# Nanobody substitutions at the interface with a eukaryotic GTP-eEF1A C-terminal domain-containing protein

Target sequence: MDFFLWGLKRGYVASNSKDDPAKVAASFTSQVVIMNHLGQIKNGYTPVLDCHTSHIAVKFSEILTKIDWRTGHEIEKEPKFLKNSEAAIINMTPTKPMVVEAYSAYPPLGRFAIRDMRQTVGVGVIKSVVKKDPSGAK

Starting nanobody, numbered sequentially along the chain: QVQLVESGGALVQPGGSLRLSCAASGFPFSLLIARWYRQAPGKEREWVAGMIGGLSGTSYEDSVKGRFTISRDDARNTVYLQMNSLKPEDTAVYYCNVWMPDNYWGQGTQVTVSS

Here is the predicted structure of the unmutated complex.
């Protein structure tokens, strides 16, 4: 669908646009790995995600599951925190209009780096996206 | 839409070496968790080795540590398993797996270690 790519070609617009005809995310669920963080990451953590051309702060609304990245096995449901070298499934809410897609559907908009204080603290891919209504009904 | 193709399985003598390859199409390995599994006759499929994209980290099951090495070539979108000092108990079908966001499996490649 060229509307998706059309919004992508306007990537700088998508990071700053409220009316982009490409669907803007209300929230999305990601699989992440924490690789460079000195402390504990908890619900409410709000780092910047570098996704394609967007640089938008995104809230970790809920850490859903801690996962052993080596085996794929669930370690803990609803963990209190994440530490370095841990993987998780996280529900995320962008703080500004952000266009993303599931990695399986469109890889360039479905992968990101997690940035904090000019450092990459982790990486992730998007499993699913809940879109905003483009009609502006919200 | 992800396709994984393993190759390199063969019959080798104990103490021998073998390199398995897993070529991916549909997305780059550099952003994925790549894993090797194996299944011996009559046994459950077991995790062997893993590599995470974006980190330098690799991890291995205890019985293969020091003998097997997972690596990747991002230019060829391929993950490898170098297997050295092979033992008869390493005989199995070896499966490539990517995990993120879904599980994708290859069809497997047979490794047989026998005199």
């Amino acid at each position: 669908m060229d509307f998706f790519l059309w919004g992508l070609k306007r990537g700088y617009v998508a990071s700053n646009s409220k009316d982009d005809p490409a669907k803007v995310a209300a929230s999305f669920t990601s699989q992440v790995v924490i690789m460079n963080h000195l402390g504990q990451i908890k619900n409410g953590y709000t780092p910047v995600l570098d996704c394609h051309t967007s640089h938008i702060a995104v809230k970790f609304s809920e850490i859903l599951t801690k996962i052993d990245w080596r085996t794929g096995h669930e370690i803990e449901k609803e963990p209190k925190f994440l530490k370095n070298s841990e993987a998780a499934i996280i529900n995320m809410t962008p703080t500004k209009p952000m266009v993303v897609e599931a990695y399986s559907a469109y890889p360039p908009l479905g992968r990101f780096a997690i940035r904090d204080m000019r450092q990459t603290v982790g990486v992730g891919v998007i499993k699913s996206v809940v879109k905003k209504d483009p009609s502006g009904a919200k | 839409q992800v396709q994984l193709v393993e190759s390199g399985g063969a019959l080798v003598q104990p103490g021998g070496s073998l390199r398995l390859s897993c070529a991916a199409s549909g997305f780059p390995f550099s952003l994925l968790i790549a894993r090797w599994y194996r299944q011996a006759p009559g046994k459950e499929r077991e995790w062997v080795a893993g590599m995470i994209g974006g980190l330098s980290g690799t991890s291995y099951e205890d019985s293969v540590k020091g003998r097997f090495t997972i690596s990747r070539d991002d230019a060829r979108n391929t993950v490898y398993l170098q297997m050295n000092s092979l033992k008869p108990e390493d005989t199995a079908v070896y499966y490539c797996n990517v995990w993120m966001p879904d599980n994708y499996w290859g069809q497997g490649t047979q490794v047989t270690v026998s005199s």

All structures and binding changes are computational predictions for each variant, not measurements.

## 1. p.Gly53Pro

The CDR2 mutant p.Gly53Pro is expected to be a stronger binder than the starting design and is carried forward. The starting nanobody cannot be placed reliably on the target, whereas Pro53 rests against target Val123 in a strand. Proline may help by stiffening the loop and supplying a small nonpolar surface.

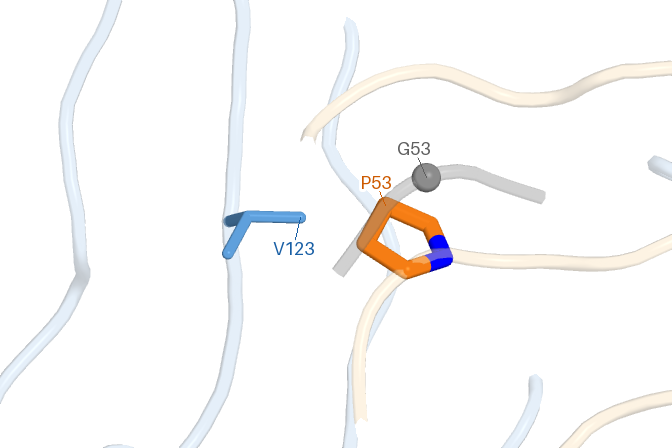
Close-up of p.Gly53Pro and target Val123, with the old residue gray, the new one orange and the target blue. These views use one predicted model apiece and draw its polar contacts as dashes; only those that persist from model to model count as bonds in the text.

## 2. p.Leu31Tyr/p.Leu55Pro

Adding p.Leu31Tyr/p.Leu55Pro is expected to give a stronger binder, and both substitutions are kept. In CDR1, Leu31 only grazes target Arg111 and Val123, while Tyr31 lies against both and Phe112. CDR2 position 55 has no stable contact with either side chain. The aromatic ring plausibly covers these strands better, although the two effects cannot be separated.

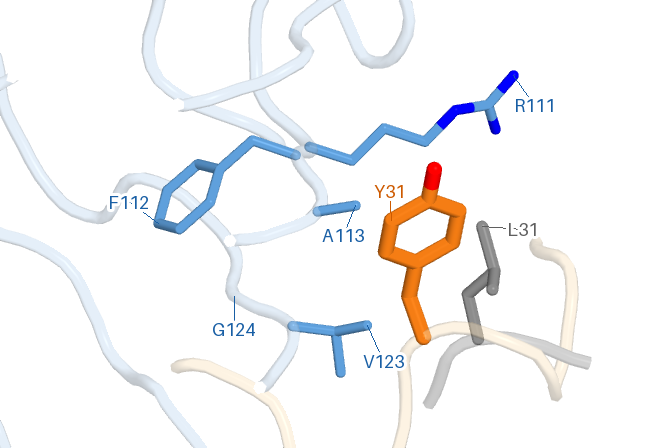
The p.Leu31Tyr site with target Arg111, Phe112 and Val123.

## 3. p.Pro53Leu

The p.Pro53Leu mutant is expected to be a weaker binder than the best design so far. Pro53 sits against target Val123, but Leu53 only brushes it and Met35. The nanobody shifts: its Ser30 gains hydrogen bonds to target Tyr103 and Arg111, while its Tyr31 loses packing against Arg111 and Val123. Proline's shape therefore seems more useful than added hydrophobic bulk.

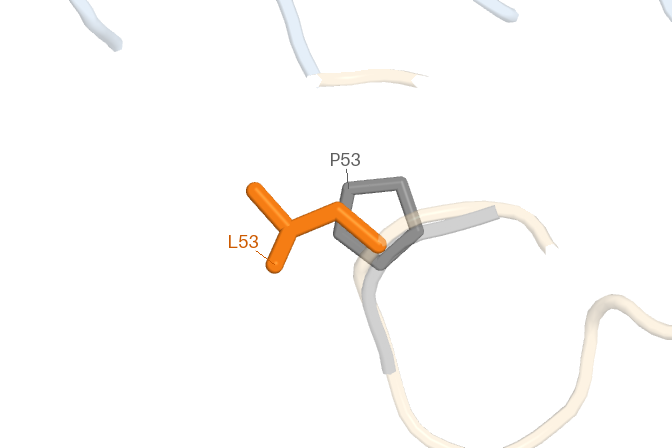
The p.Pro53Leu site, with the old binder superimposed on the new pose.

## 4. p.Ile33Val

With p.Ile33Val in CDR1, the nanobody is expected to be a much stronger binder and becomes the best design so far. Isoleucine contacts target Val33 and Trp69, and valine keeps only Trp69. Removing a methyl group may let neighbors settle: binder Pro28 meets target Arg111, Pro53 reaches target Met35, and Arg35 hydrogen-bonds to the target Arg70 backbone. Some contacts with target Tyr103 and Lys127 are lost.

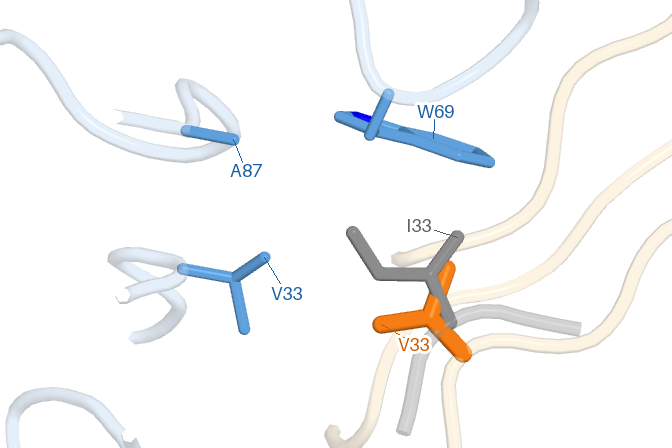
The p.Ile33Val site with target Val33, Trp69 and Ala87.

## 5. p.Ile52Leu

A much weaker binder is expected from p.Ile52Leu in CDR2. Ile52 touches target Val33, Met35, Trp69 and Ser85, and leucine loses Met35. Binder Pro53 gains target Val33, but binder Asp102 leaves target Tyr103. Since the two side chains are isomers, the position of the branch probably matters.

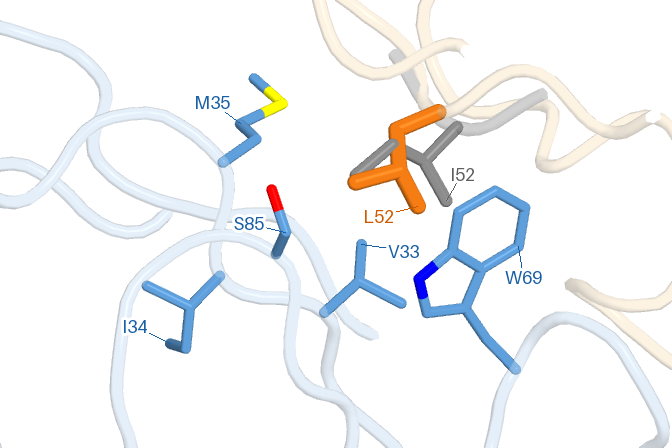
The p.Ile52Leu site with target Val33, Met35, Trp69 and Ser85.

## 6. p.Asp102Leu

The CDR3 mutant p.Asp102Leu is expected to be a comparable binder and is not retained. Either side chain lies against target Tyr103 in a helix, suggesting that this contact needs no negative charge. Binder Pro53 and Met100 lose their contacts with target Met35 and Val33, respectively.

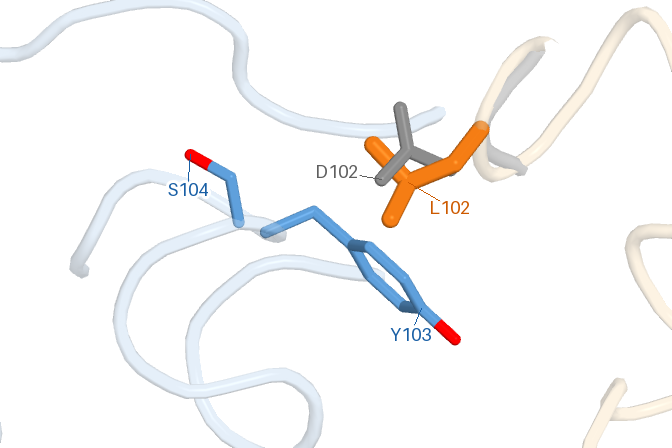
The p.Asp102Leu site with target Tyr103 and Ser104.

## 7. p.Ser30Tyr/p.Asp102Pro

Together, p.Ser30Tyr/p.Asp102Pro are expected to make a weaker binder. In CDR1, Ser30 skims target Val123, while Tyr30 finds no lasting partner. Position 102 trades target Tyr103 for Val125, and binder Met100 gains target Gly124. Leaving the helix contact or constraining CDR3 could be costly, but neither substitution is tested alone.

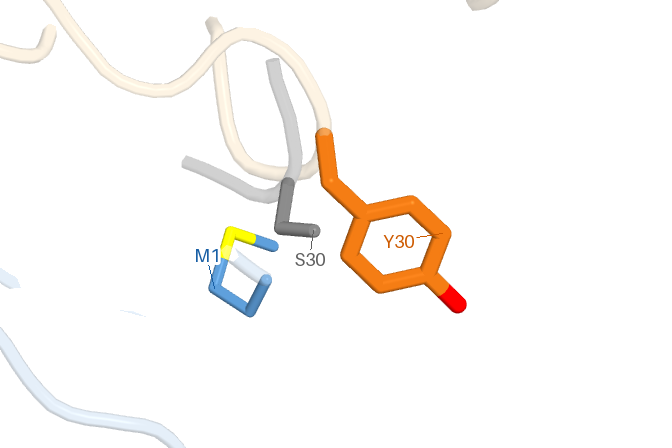
The p.Ser30Tyr site with target Met1.

## 8. p.Gly54Leu/p.Pro101Val

The p.Gly54Leu/p.Pro101Val mutant is expected to be a much weaker binder. Leu54 in CDR2 firms up glycine's marginal contact with target Met35, while CDR3 position 101 moves from target Tyr103 to Lys127. Binder Met100 exchanges packing against target Gln31 and Val123 for a backbone hydrogen bond to Gln31, and binder Phe27 replaces Asp102 against Tyr103. The CDR3 rearrangement may outweigh the added packing.

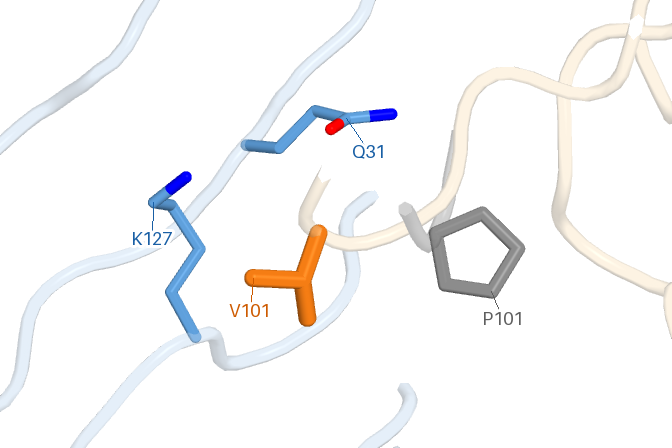
The p.Pro101Val site with target Gln31 and Lys127, the old binder superimposed on the new pose.

## 9. p.Tyr31Phe/p.Asp102Thr

Combining p.Tyr31Phe/p.Asp102Thr is expected to yield a far weaker binder. Phe31 preserves tyrosine's contacts with target Arg111, Phe112 and Val123, but Thr102 disengages from target Tyr103. Among other changes, binder Tyr37 loses its hydrogen bond to the target Arg70 backbone. The missing hydroxyl, the altered CDR3 or both could be responsible.

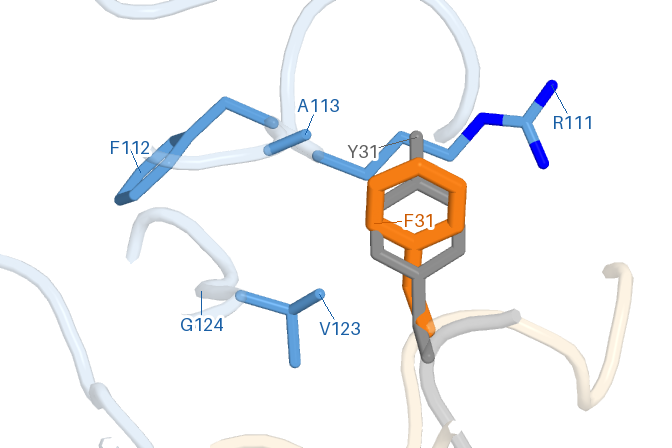
The p.Tyr31Phe site with target Arg111, Phe112 and Val123.

## 10. p.Pro28Trp

In CDR1, p.Pro28Trp is expected to produce a much weaker binder. Both residues contact target Arg111, so the losses lie elsewhere: binder Tyr37, Trp99 and Met100 give up their interactions with target Arg70, Ala87 and Val123, respectively. The bulky indole, or the loss of proline's rigidity, may disturb how the nanobody sits.

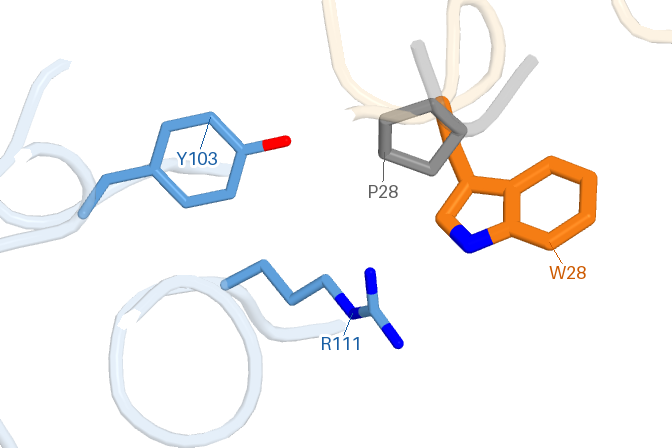
The p.Pro28Trp site with target Tyr103 and Arg111.

## 11. p.Arg35Phe

The CDR1 mutant p.Arg35Phe is expected to be a far weaker binder. Arg35 hydrogen-bonds to the backbone of target Trp69 and Arg70 and lies against Arg70, whereas the mutant has no reliable binding orientation. Phenylalanine's side chain cannot donate these bonds, which probably removes an anchor on this target loop.

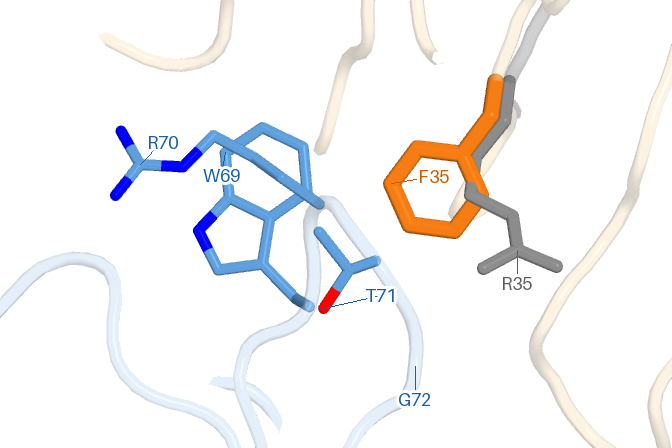
The p.Arg35Phe site with target Trp69, Arg70, Thr71 and Gly72.

## 12. p.Ile52Glu/p.Gly54Pro

A much weaker binder is expected with p.Ile52Glu/p.Gly54Pro. The complex becomes too uncertain to assign contacts. Glutamate would bring a charge to the largely nonpolar patch that Ile52 occupies, and proline could distort CDR2 where Gly54 brushes target Met35. Either might explain the result.

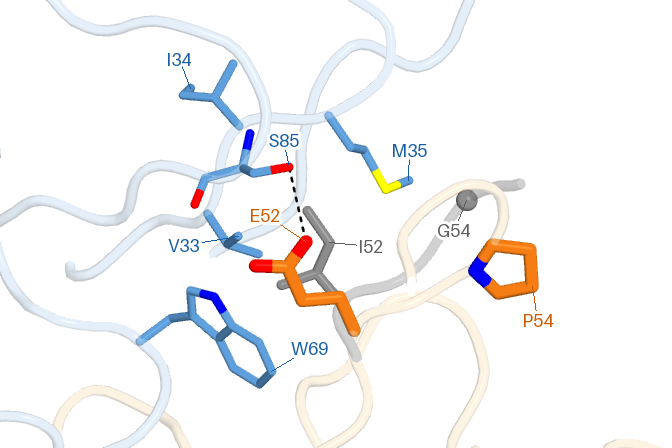
The p.Ile52Glu/p.Gly54Pro sites with target Val33, Met35, Trp69 and Ser85.

## 13. p.Tyr31Arg

With p.Tyr31Arg, the nanobody is expected to be a much weaker binder. Tyrosine's packing against target Arg111, Phe112 and Val123 gives way to glancing contacts with Ala113 and Val123, and CDR3 contacts also change. Arginine lacks the aromatic ring and may be repelled by target Arg111.

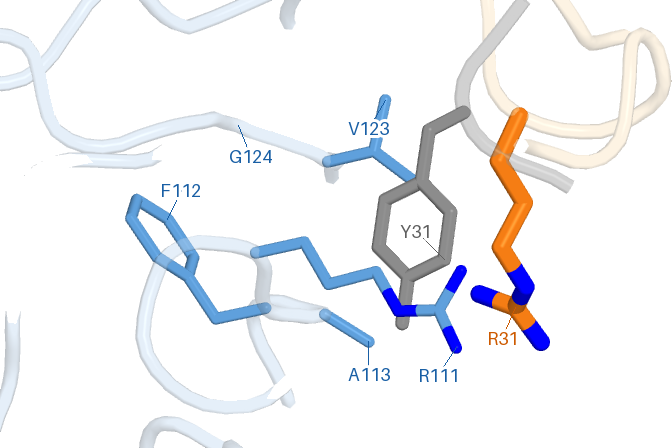
The p.Tyr31Arg site with target Arg111, Phe112, Ala113 and Val123.

## 14. p.Pro55Ser/p.Pro101Ala

The p.Pro55Ser/p.Pro101Ala mutant is expected to be a far weaker binder. Position 55 still has no consistent partner, while position 101 swaps packing against target Tyr103 for a backbone hydrogen bond to target Gln31. Binder Tyr37, Pro53 and Met100 also lose interactions. Removing the prolines may loosen the loops, though their individual shares are unknown.

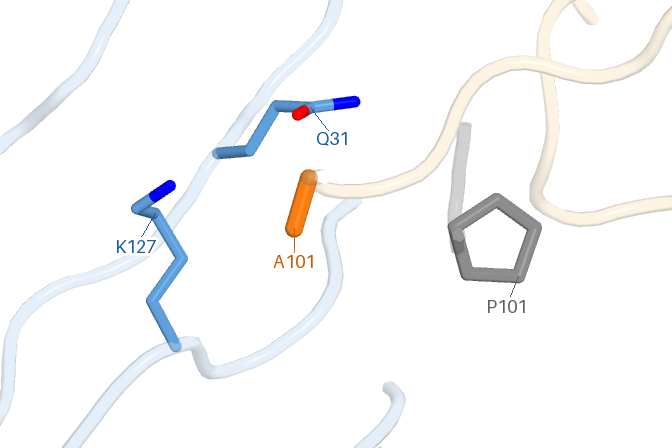
The p.Pro101Ala site with target Gln31 and Lys127, the old binder superimposed on the new pose.

## 15. p.Arg35Phe/p.Ile52Met

Introducing p.Arg35Phe/p.Ile52Met is expected to give a much weaker binder. No dependable complex emerges, as with p.Arg35Phe alone. A flexible methionine in place of Ile52 apparently cannot compensate for arginine's lost hydrogen bonds, and its own effect remains unresolved.

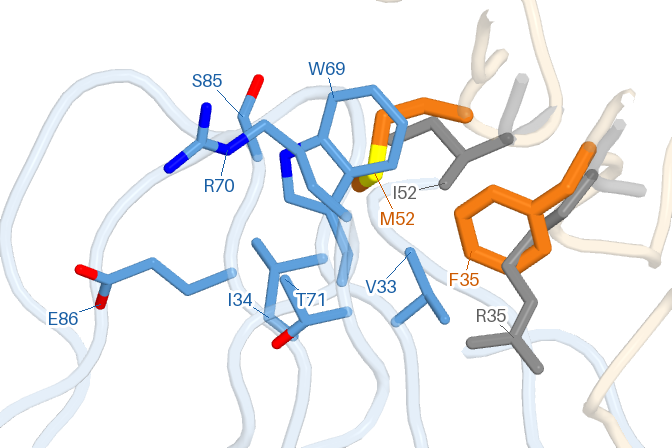
The p.Arg35Phe/p.Ile52Met sites with target Val33, Trp69, Arg70 and Ser85.

## 16. p.Arg35His

The p.Arg35His mutant is expected to be a much weaker binder than the best design so far. Histidine keeps the hydrogen bonds to the target Trp69 and Arg70 backbone and adds packing against Trp69, while binder Asp102 leaves target Tyr103. These contacts do not explain so large a decline; arginine's length or charge may matter.

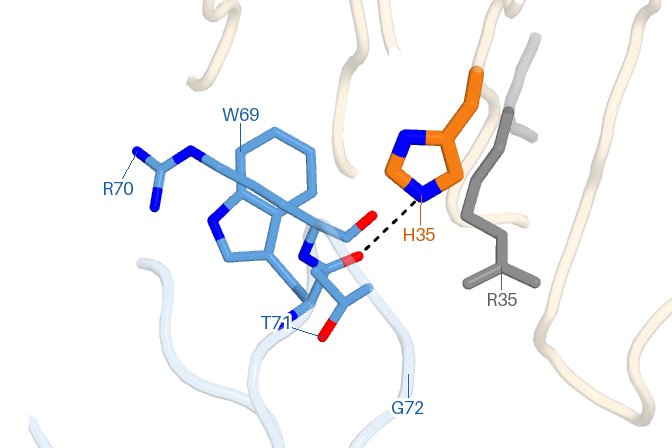
The p.Arg35His site with target Trp69, Arg70, Thr71 and Gly72.

## Final design and target preferences

The best design overall carries p.Leu31Tyr/p.Ile33Val/p.Gly53Pro/p.Leu55Pro. It has a confidently predicted interface and is expected to be a much stronger binder than the starting nanobody.

Final sequence: QVQLVESGGALVQPGGSLRLSCAASGFPFSYLVARWYRQAPGKEREWVAGMIPGPSGTSYEDSVKGRFTISRDDARNTVYLQMNSLKPEDTAVYYCNVWMPDNYWGQGTQVTVSS

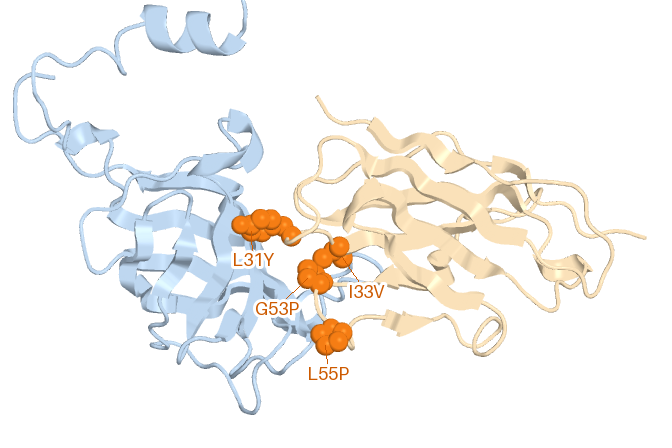
The final complex, with the target pale blue, the binder pale orange and the substituted side chains as orange spheres.

Against the target's strands, the predictions favor closely fitted, mostly nonpolar side chains: an aromatic Tyr31 over target Arg111, Phe112 and Val123, compact prolines at 28 and 53, and a β-branched Ile52 beside target Val33 and Met35.

At the target's Trp69–Arg70 loop, they favor a small valine at binder position 33 and hydrogen bonds to the target backbone from Arg35 and framework Tyr37, supported by packing from binder Trp47 and Ser59. In CDR3, the large hydrophobic Trp99 and Met100 cover further strand surface, though neither is varied. Binder Pro101 and Asp102 meet target Tyr103, with leucine also tolerated at 102.

The predictions disfavor extra bulk at binder positions 28, 33 and 53, arginine at 31, phenylalanine or histidine at 35, and even the conservative leucine at 52. Replacing Gly54 or Pro101 also appears unfavorable, although that evidence comes only from double mutants.